The target was the putative sugar epimerase YhfK from Bacillaceae, possibly a single domain of it.

Target sequence: MNYTILHPGGLLNEPGTGKIKAADYVVRDTIPREDVAQTAVAALNEEKTYHRAFDLVTGETEIKEALKNI

Starting nanobody, numbered sequentially rather than by an antibody scheme: QVQLVESGGGLVQPGGSLRLSCAASRSISSIDFMGWYRQAPGKERESVASHFFPDIILYADSVKGRFTISRDNAKNTVYLQMNSLKPEDTAVYYCTTLRDFILSASWGQGTQVTVSS

All structures and binding effects here were predicted from computer models, and none was measured.

## Mutant 1: A105P

Ala105, in the nanobody's CDR3, only grazed the target's Asn2. With proline there, predicted binding was essentially unchanged, and the starting design remained the incumbent, the best so far. Pro105 reached target Leu44 while the nanobody's Gln1 left target Met1, possibly an even trade.

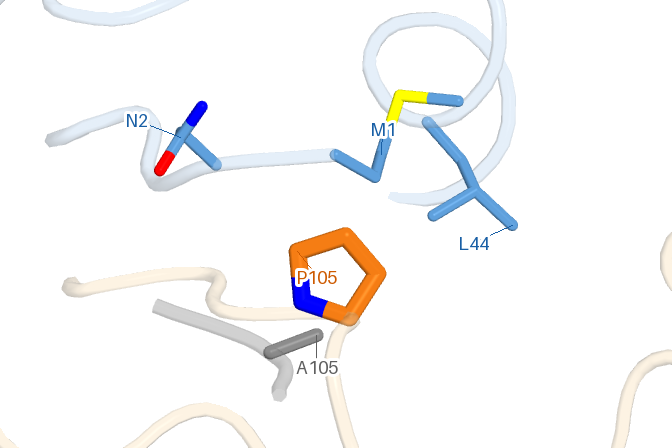
A105P beside target Met1, Asn2 and Leu44, with the old side chain gray, the new one orange and target residues blue. Only one of the repeated predictions is pictured each time, with dashes for its possible hydrogen bonds; a bond that most other predictions lack is treated as absent in the text.

## Mutant 2: I31Y/F52L/P54S/L103A

Ile31 in CDR1 had no steady contact, while in CDR2 Phe52 rested on target Ala37 and Pro54 brushed target Arg33. Leu103 in CDR3 lay against target Thr4, and their backbones were hydrogen bonded.

This mutant was predicted to bind about as well as the incumbent and was not kept. Tyr31 and Ser54 had no steady partners, and Leu52 still met target Ala37. Ala103 retained the backbone bond and touched target Leu44, which may explain the tolerance.

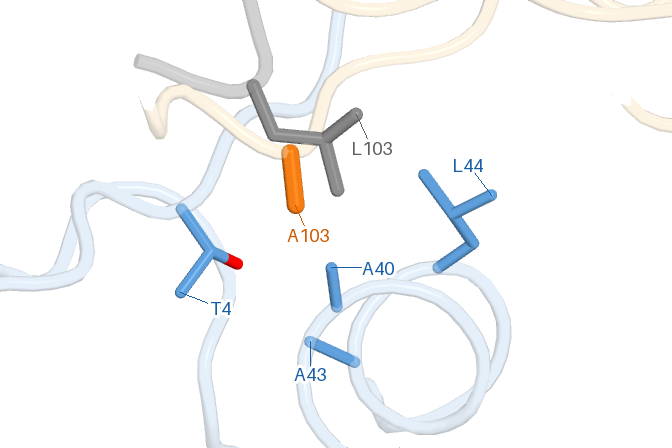
L103A with target Thr4, Ala40, Ala43 and Leu44.

## Mutant 3: F52W

Phe52 sat against Ala37 on a target helix. Enlarging the ring left predicted binding about the same, so the incumbent stayed. Trp52 covered target Val36 as well as Ala37, suggesting that there was room for it but little to gain in this background.

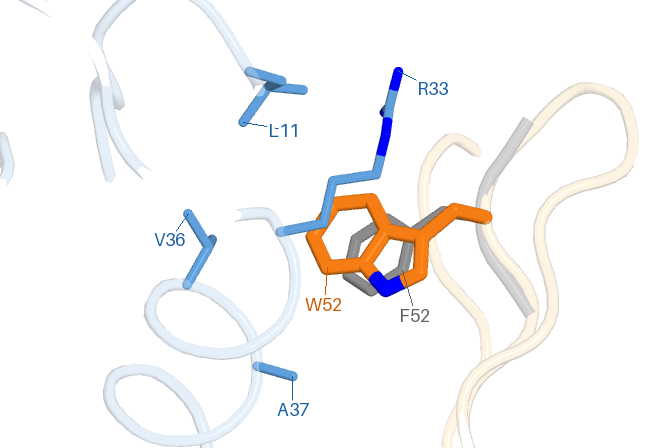
F52W near target Arg33, Val36 and Ala37, with the old binder laid onto the new pose.

## Mutant 4: S104A

Ser104 in CDR3 skimmed the target's Met1, Asn2 and Tyr3. Alanine made no real difference to predicted binding and was not adopted. It grazed only target Asn2, while framework Trp107 picked up target Met1. The serine hydroxyl probably contributed little.

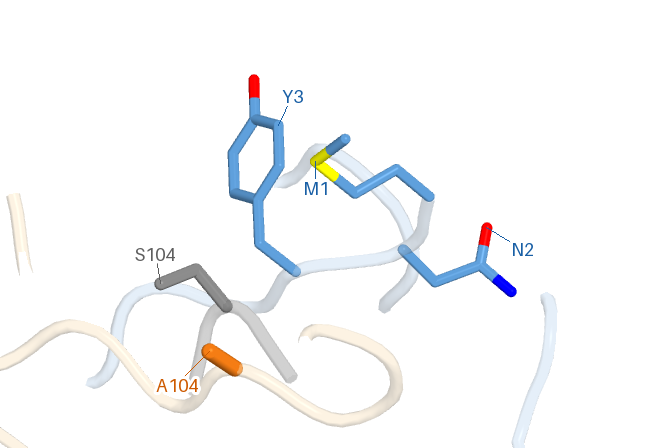
S104A beside target Met1, Asn2 and Tyr3.

## Mutant 5: I56V/F101L/I102L/A105R

Ile56 in CDR2 leaned on target Arg33 and Glu34. In CDR3, Phe101 contacted target Leu6, Pro8 and Val36, with a backbone hydrogen bond to Leu6. Ile102 lay on target Ile5, and Ala105 was near target Asn2.

Predicted binding was about unchanged, and the incumbent held. Val56 kept the old contacts, Leu101 lost target Val36, and Leu102 added target Tyr3. Arg105 formed hydrogen bonds with target residues including Asn2, Thr4 and Thr49. Polar groups must shed water to make such bonds, which may be why the network brought no net gain.

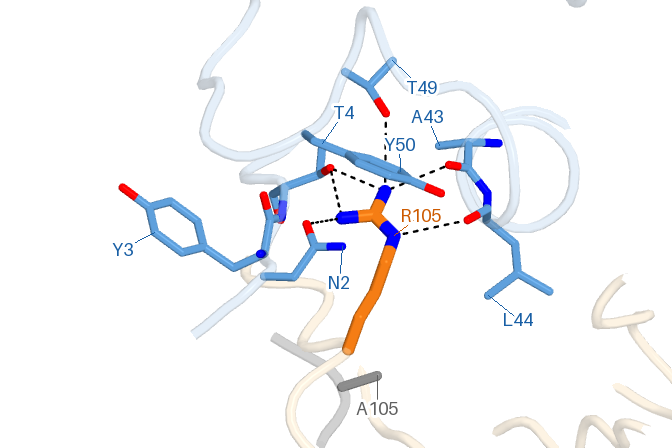
A105R among target Asn2, Thr4, Leu44, Thr49 and Tyr50.

## Mutant 6: F52L/D55V

In CDR2, Phe52 touched target Ala37, and Asp55 formed a salt bridge with target Arg33. The double mutant was predicted to bind worse and was dropped. It could not be placed reliably on the target, so no contacts explain the result. Leu52 had been tolerated in mutant 2, which casts suspicion on Val55 or on the pairing.

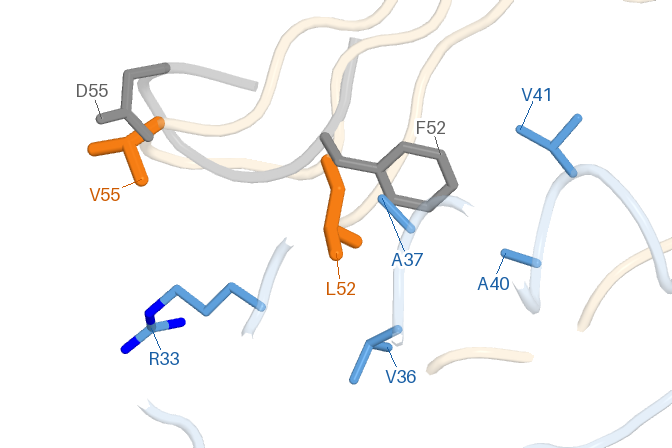
F52L/D55V with target Arg33, Val36, Ala37, Ala40 and Val41.

## Mutant 7: S50A/F53L/D55T/F101W

CDR2's Ser50 and Phe53 lightly touched target Val41 and Arg33, respectively. Asp55 held the salt bridge, and Phe101 covered target Leu6, Pro8 and Val36.

The combination was predicted to bind much like the incumbent, which stayed. Ala50 and Leu53 remained marginal, while Trp101 kept the backbone bond and reached target Pro8, Leu11 and Val36. Thr55 had no steady contact, so the salt bridge appeared dispensable, at least alongside these changes.

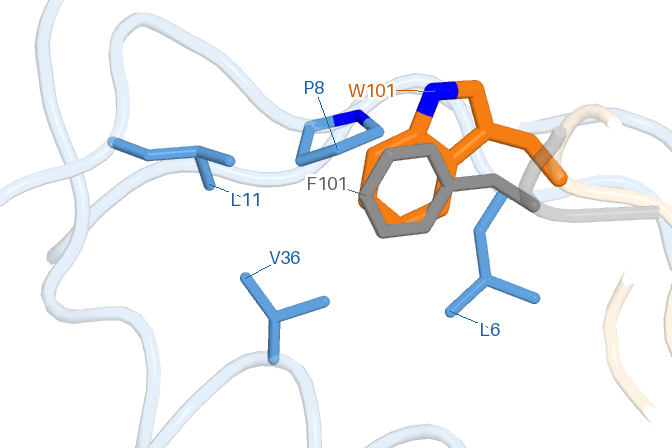
F101W against target Leu6, Pro8, Leu11 and Val36.

## Mutant 8: L98F

Leu98 in CDR3 made no lasting contact with the target. With phenylalanine, predicted binding was greatly improved, and this mutant became the incumbent.

Phe98 settled onto Ala40 and Leu44 of the target helix. Around it, framework Tyr37 gained a hydrogen bond to the backbone of target Val41, Ile102 reached target Tyr3, and Leu103 reached target Leu44, although Gln1 left target Met1. The larger ring probably filled a hydrophobic gap that leucine could not span, helping its neighbors to seat as well.

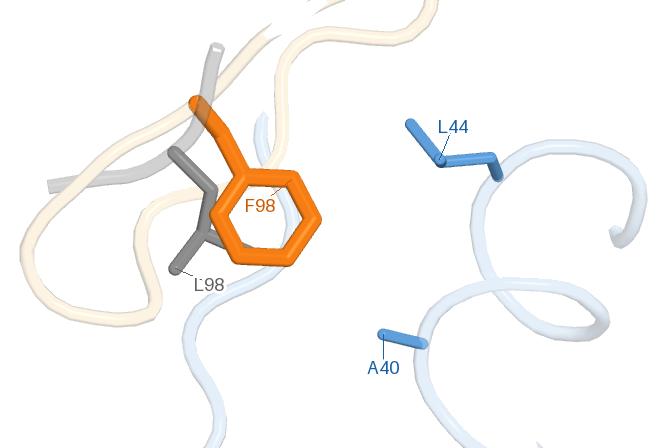
L98F with target Ala40 and Leu44.

## Mutant 9: S50L

Ser50 made only glancing contact with target Val41. The leucine mutant was predicted to bind worse and was discarded. Leu50 contacted target Ala37 and Val41, but CDR1's Phe33 shifted from target Val41 and Leu44 to Ala37, and framework Tyr37 lost its hydrogen bond. The added bulk seemingly displaced useful neighbors, and new hydrogen bonds from framework Arg45 did not make up for it.

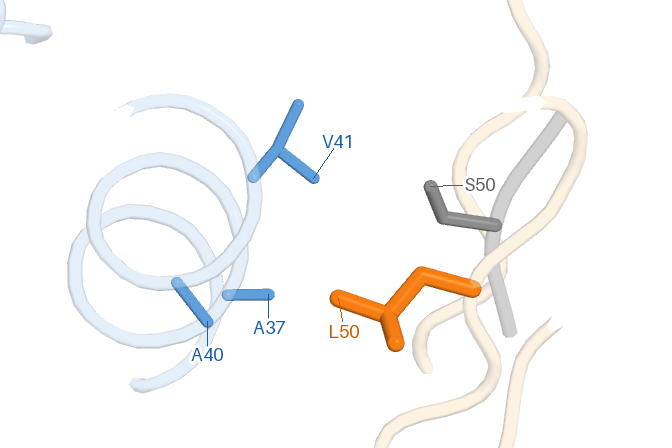
S50L beside target Ala37, Ala40 and Val41.

## Mutant 10: F52L/P54S/F98L/L103A

Phe52 met target Ala37, Pro54 brushed target Arg33, and Phe98 covered target Ala40 and Leu44. Leu103 by now nestled among target Thr4, Leu6, Ala40 and Leu44.

Predicted binding was sharply reduced, so none of this was kept. Leu98 scarcely reached target Ala40, and Ala103 retained only its backbone bond and target Leu44. The other three changes had been tolerated in mutant 2, making the loss of Phe98 the likeliest cause.

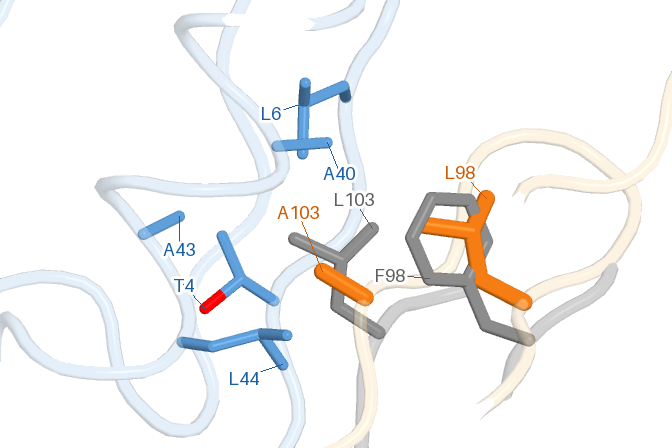
F98L/L103A with target Thr4, Leu6, Ala40 and Leu44.

## Mutant 11: F101P

Phe101 spanned target Leu6, Pro8 and Val36, linking a strand to the helix. The proline version was predicted to bind far worse and was rejected. The backbone bond to target Leu6 survived, but Pro101 rested only on target Ile5, and Phe98 slipped off target Leu44. Since leucine and tryptophan had been tolerated in combinations, the site probably needed a sizable hydrophobic side chain, and proline may also have strained the loop.

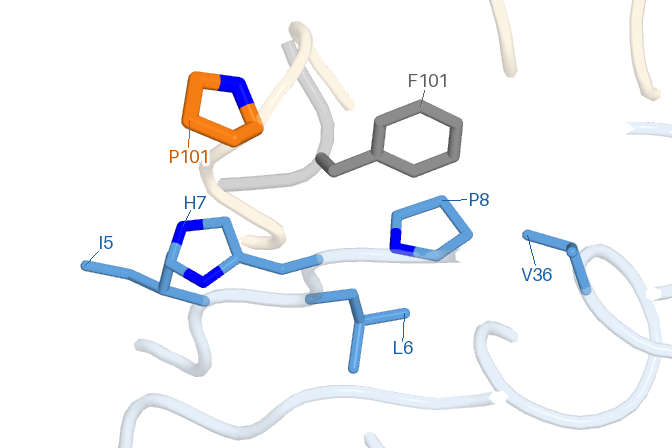
F101P near target Ile5, Leu6, Pro8 and Val36.

## Mutant 12: S50N/P54A/L58S/A105S

Ser50 and Pro54 were marginal contacts, whereas CDR2's Leu58 lay on target Ala37 and Gln38. Ala105 now touched target Tyr50 and shared a backbone hydrogen bond with target Asn2.

Together the changes reduced predicted binding, and the incumbent stood. Ser58 lost contact and Phe98 left target Leu44, though Ser105 added a hydrogen bond to that residue's backbone. Losing nonpolar contact at position 58 was a plausible cause, but it was not isolated.

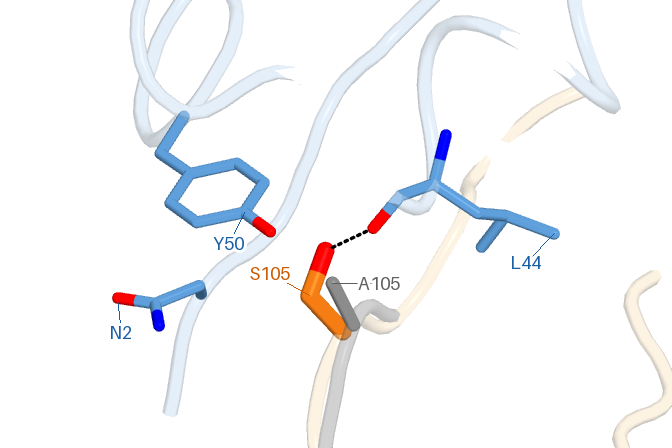
A105S with target Asn2, Leu44 and Tyr50.

## Mutant 13: F52W/F101A/L103A/A105G

Phe52 touched target Ala37. Phe101, Leu103 and Ala105 made backbone bonds to target Leu6, Thr4 and Asn2, respectively, and each added nonpolar contact.

Predicted binding was much reduced, and the mutant was set aside. The model gave no dependable bound arrangement. Stripping two large side chains from CDR3 while adding a flexible glycine probably undermined the loop's grip.

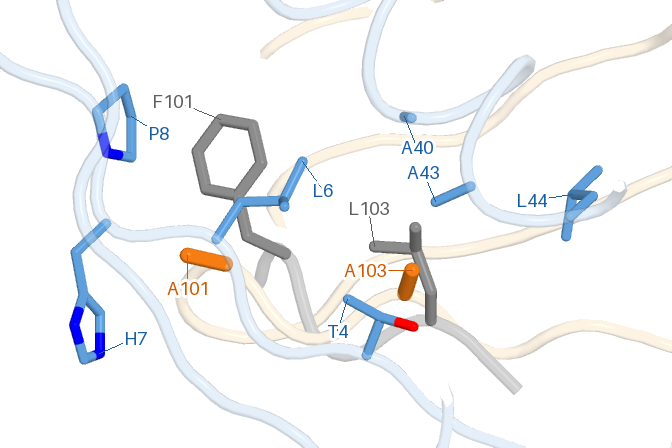
F101A/L103A with target Thr4, Leu6, Pro8, Ala40 and Leu44.

## Mutant 14: I102T

Ile102 lay across target Tyr3 and Ile5. With threonine the nanobody was predicted to bind worse, so isoleucine stayed. Thr102 merely skimmed target Thr4 and Ile5. It is branched like isoleucine, but was probably too short and polar to cover this patch.

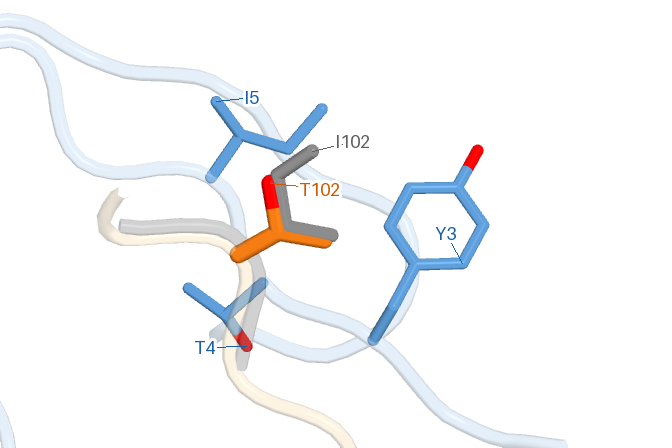
I102T beside target Tyr3, Thr4 and Ile5.

## Mutant 15: F52W/I102Y/S104A/A105P

Phe52 contacted target Ala37, Ile102 target Tyr3 and Ile5, and Ser104 target Tyr3. Ala105 touched target Tyr50 and bonded to the backbone of target Asn2.

This mutant was predicted to bind better, and all four changes entered the incumbent. Trp52 spread over target Val36, Ala37 and Ala40, and Tyr102 kept both of isoleucine's partners. Ala104 made only faint contact, while Pro105 gave up the backbone bond and met target Leu44.

F52W, S104A and A105P had each been neutral in the starting design. The gain could therefore have come from Tyr102, from the combination, or from a better fit once Phe98 was present.

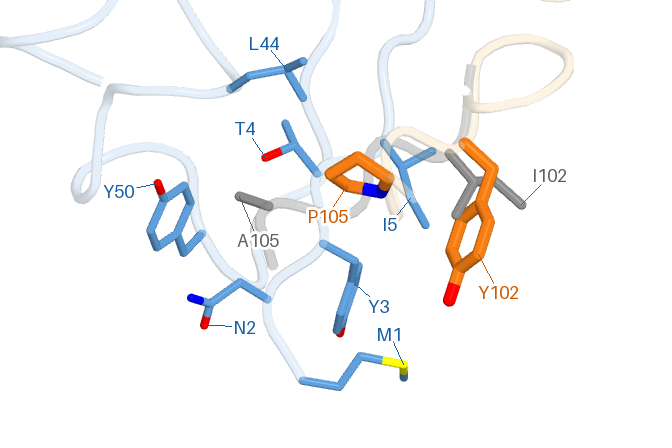
I102Y/A105P with target Asn2, Tyr3, Ile5, Leu44 and Tyr50.

## Mutant 16: L58K

Leu58 rested against target Glu34, Ala37 and Gln38. Lysine greatly reduced predicted binding and was not retained. It only brushed target Glu34 and Gln38, forming no salt bridge despite the nearby acid. Nonpolar contact had apparently been exchanged for a charge that preferred water.

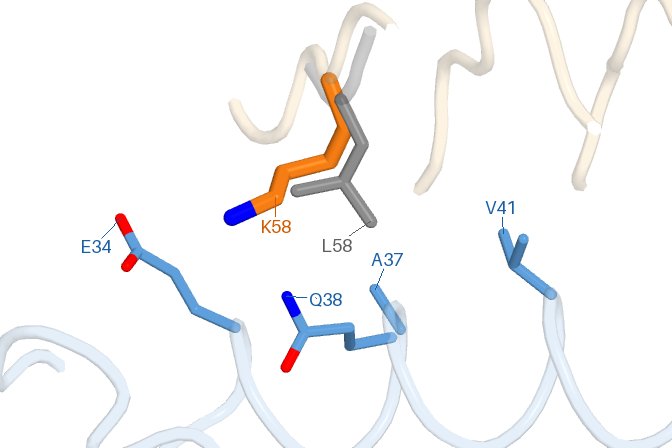
L58K near target Glu34, Ala37, Gln38 and Val41.

## Mutant 17: L58V/D100G

Leu58 again started on target Glu34, Ala37 and Gln38, while Asp100 in CDR3 had no steady partner. Predicted binding was improved, making this pair part of the incumbent.

Val58 kept only target Gln38, and Gly100 made no steady contact. However, Phe53 gained a backbone hydrogen bond to target Arg33 and contact with target Val36. Valine may have let CDR2 settle closer, or glycine may have relaxed CDR3, but neither change was tested alone.

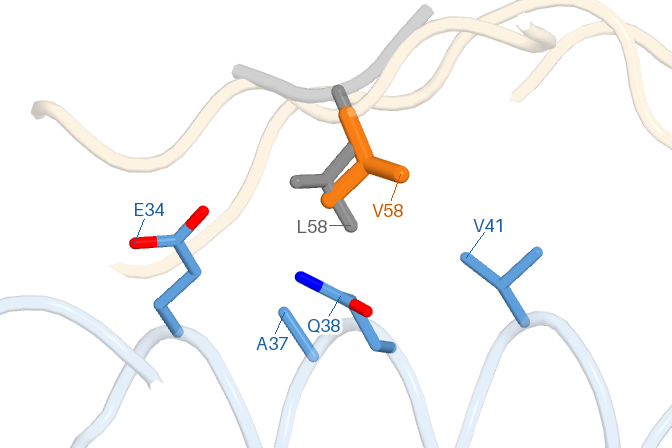
L58V near target Glu34, Ala37, Gln38 and Val41.

## Mutant 18: L103P

Leu103 bonded to the backbone of target Thr4 and tucked against target Leu6, Ala40 and Leu44. The proline mutant was predicted to bind far worse, leaving the incumbent in place. No trustworthy complex emerged to inspect. Proline lacks a backbone NH and probably disrupted the pairing with target Thr4, which even alanine had preserved in mutants 2 and 10.

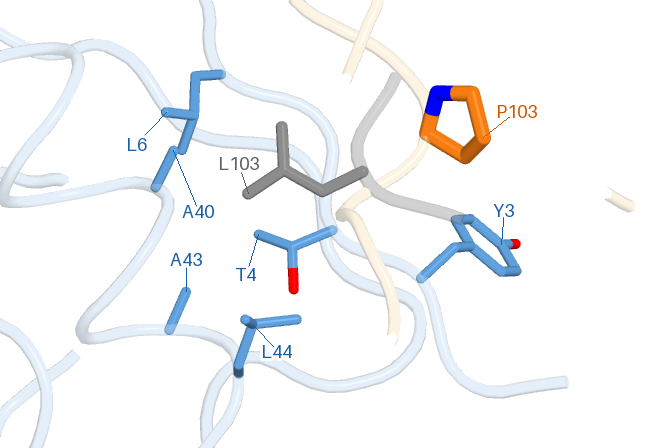
L103P with target Thr4, Leu6, Ala40 and Leu44.

## The resulting design and what the predictions favored

The best design was mutant 17, carrying F52W/L58V/L98F/D100G/I102Y/S104A/A105P. It was predicted to bind far better than the start, with a confidently modelled interface.

Final sequence: QVQLVESGGGLVQPGGSLRLSCAASRSISSIDFMGWYRQAPGKERESVASHWFPDIIVYADSVKGRFTISRDNAKNTVYLQMNSLKPEDTAVYYCTTFRGFYLAPSWGQGTQVTVSS

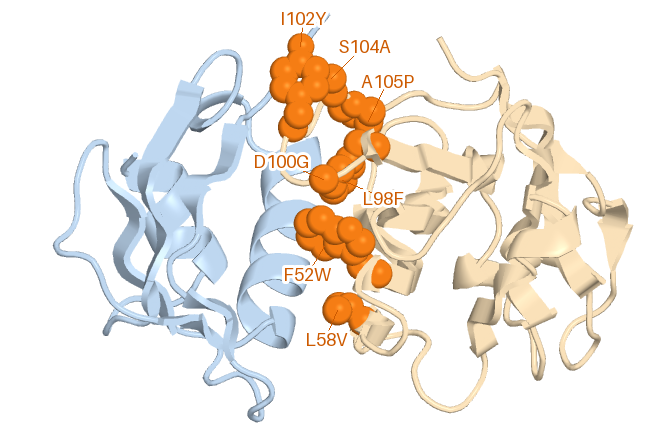
The whole final complex, with the target pale blue, the binder pale orange and side chains that differ from the start as orange spheres.

The predictions favored a binder that paired its CDR3 backbone with target Thr4 and Leu6 while covering the nonpolar helix face from target Val36 to Leu44. Phenylalanine at binder position 98 gave the clearest gain. Position 101 suited a large hydrophobic residue, 102 a hydrophobic or aromatic one over target Tyr3 and Ile5, and 103 a leucine with its backbone bond intact.

In CDR2, the models favored a small residue at 50 and an aliphatic one at 58, and accommodated tryptophan at 52. The binder's Phe33, Tyr37, Arg45 and Ile56 added support along the helix, while the salt bridge from Asp55 seemed optional.

The changes to avoid, by these predictions, were proline at 101 or 103 (it was tolerated at 105), leucine at 50, lysine at 58, and shrinking the hydrophobic side chains at 98, 101 or 102. Extra hydrogen bonds were an unreliable guide to predicted binding, and the largest gain came from adding nonpolar contact while keeping the neighboring contacts in place.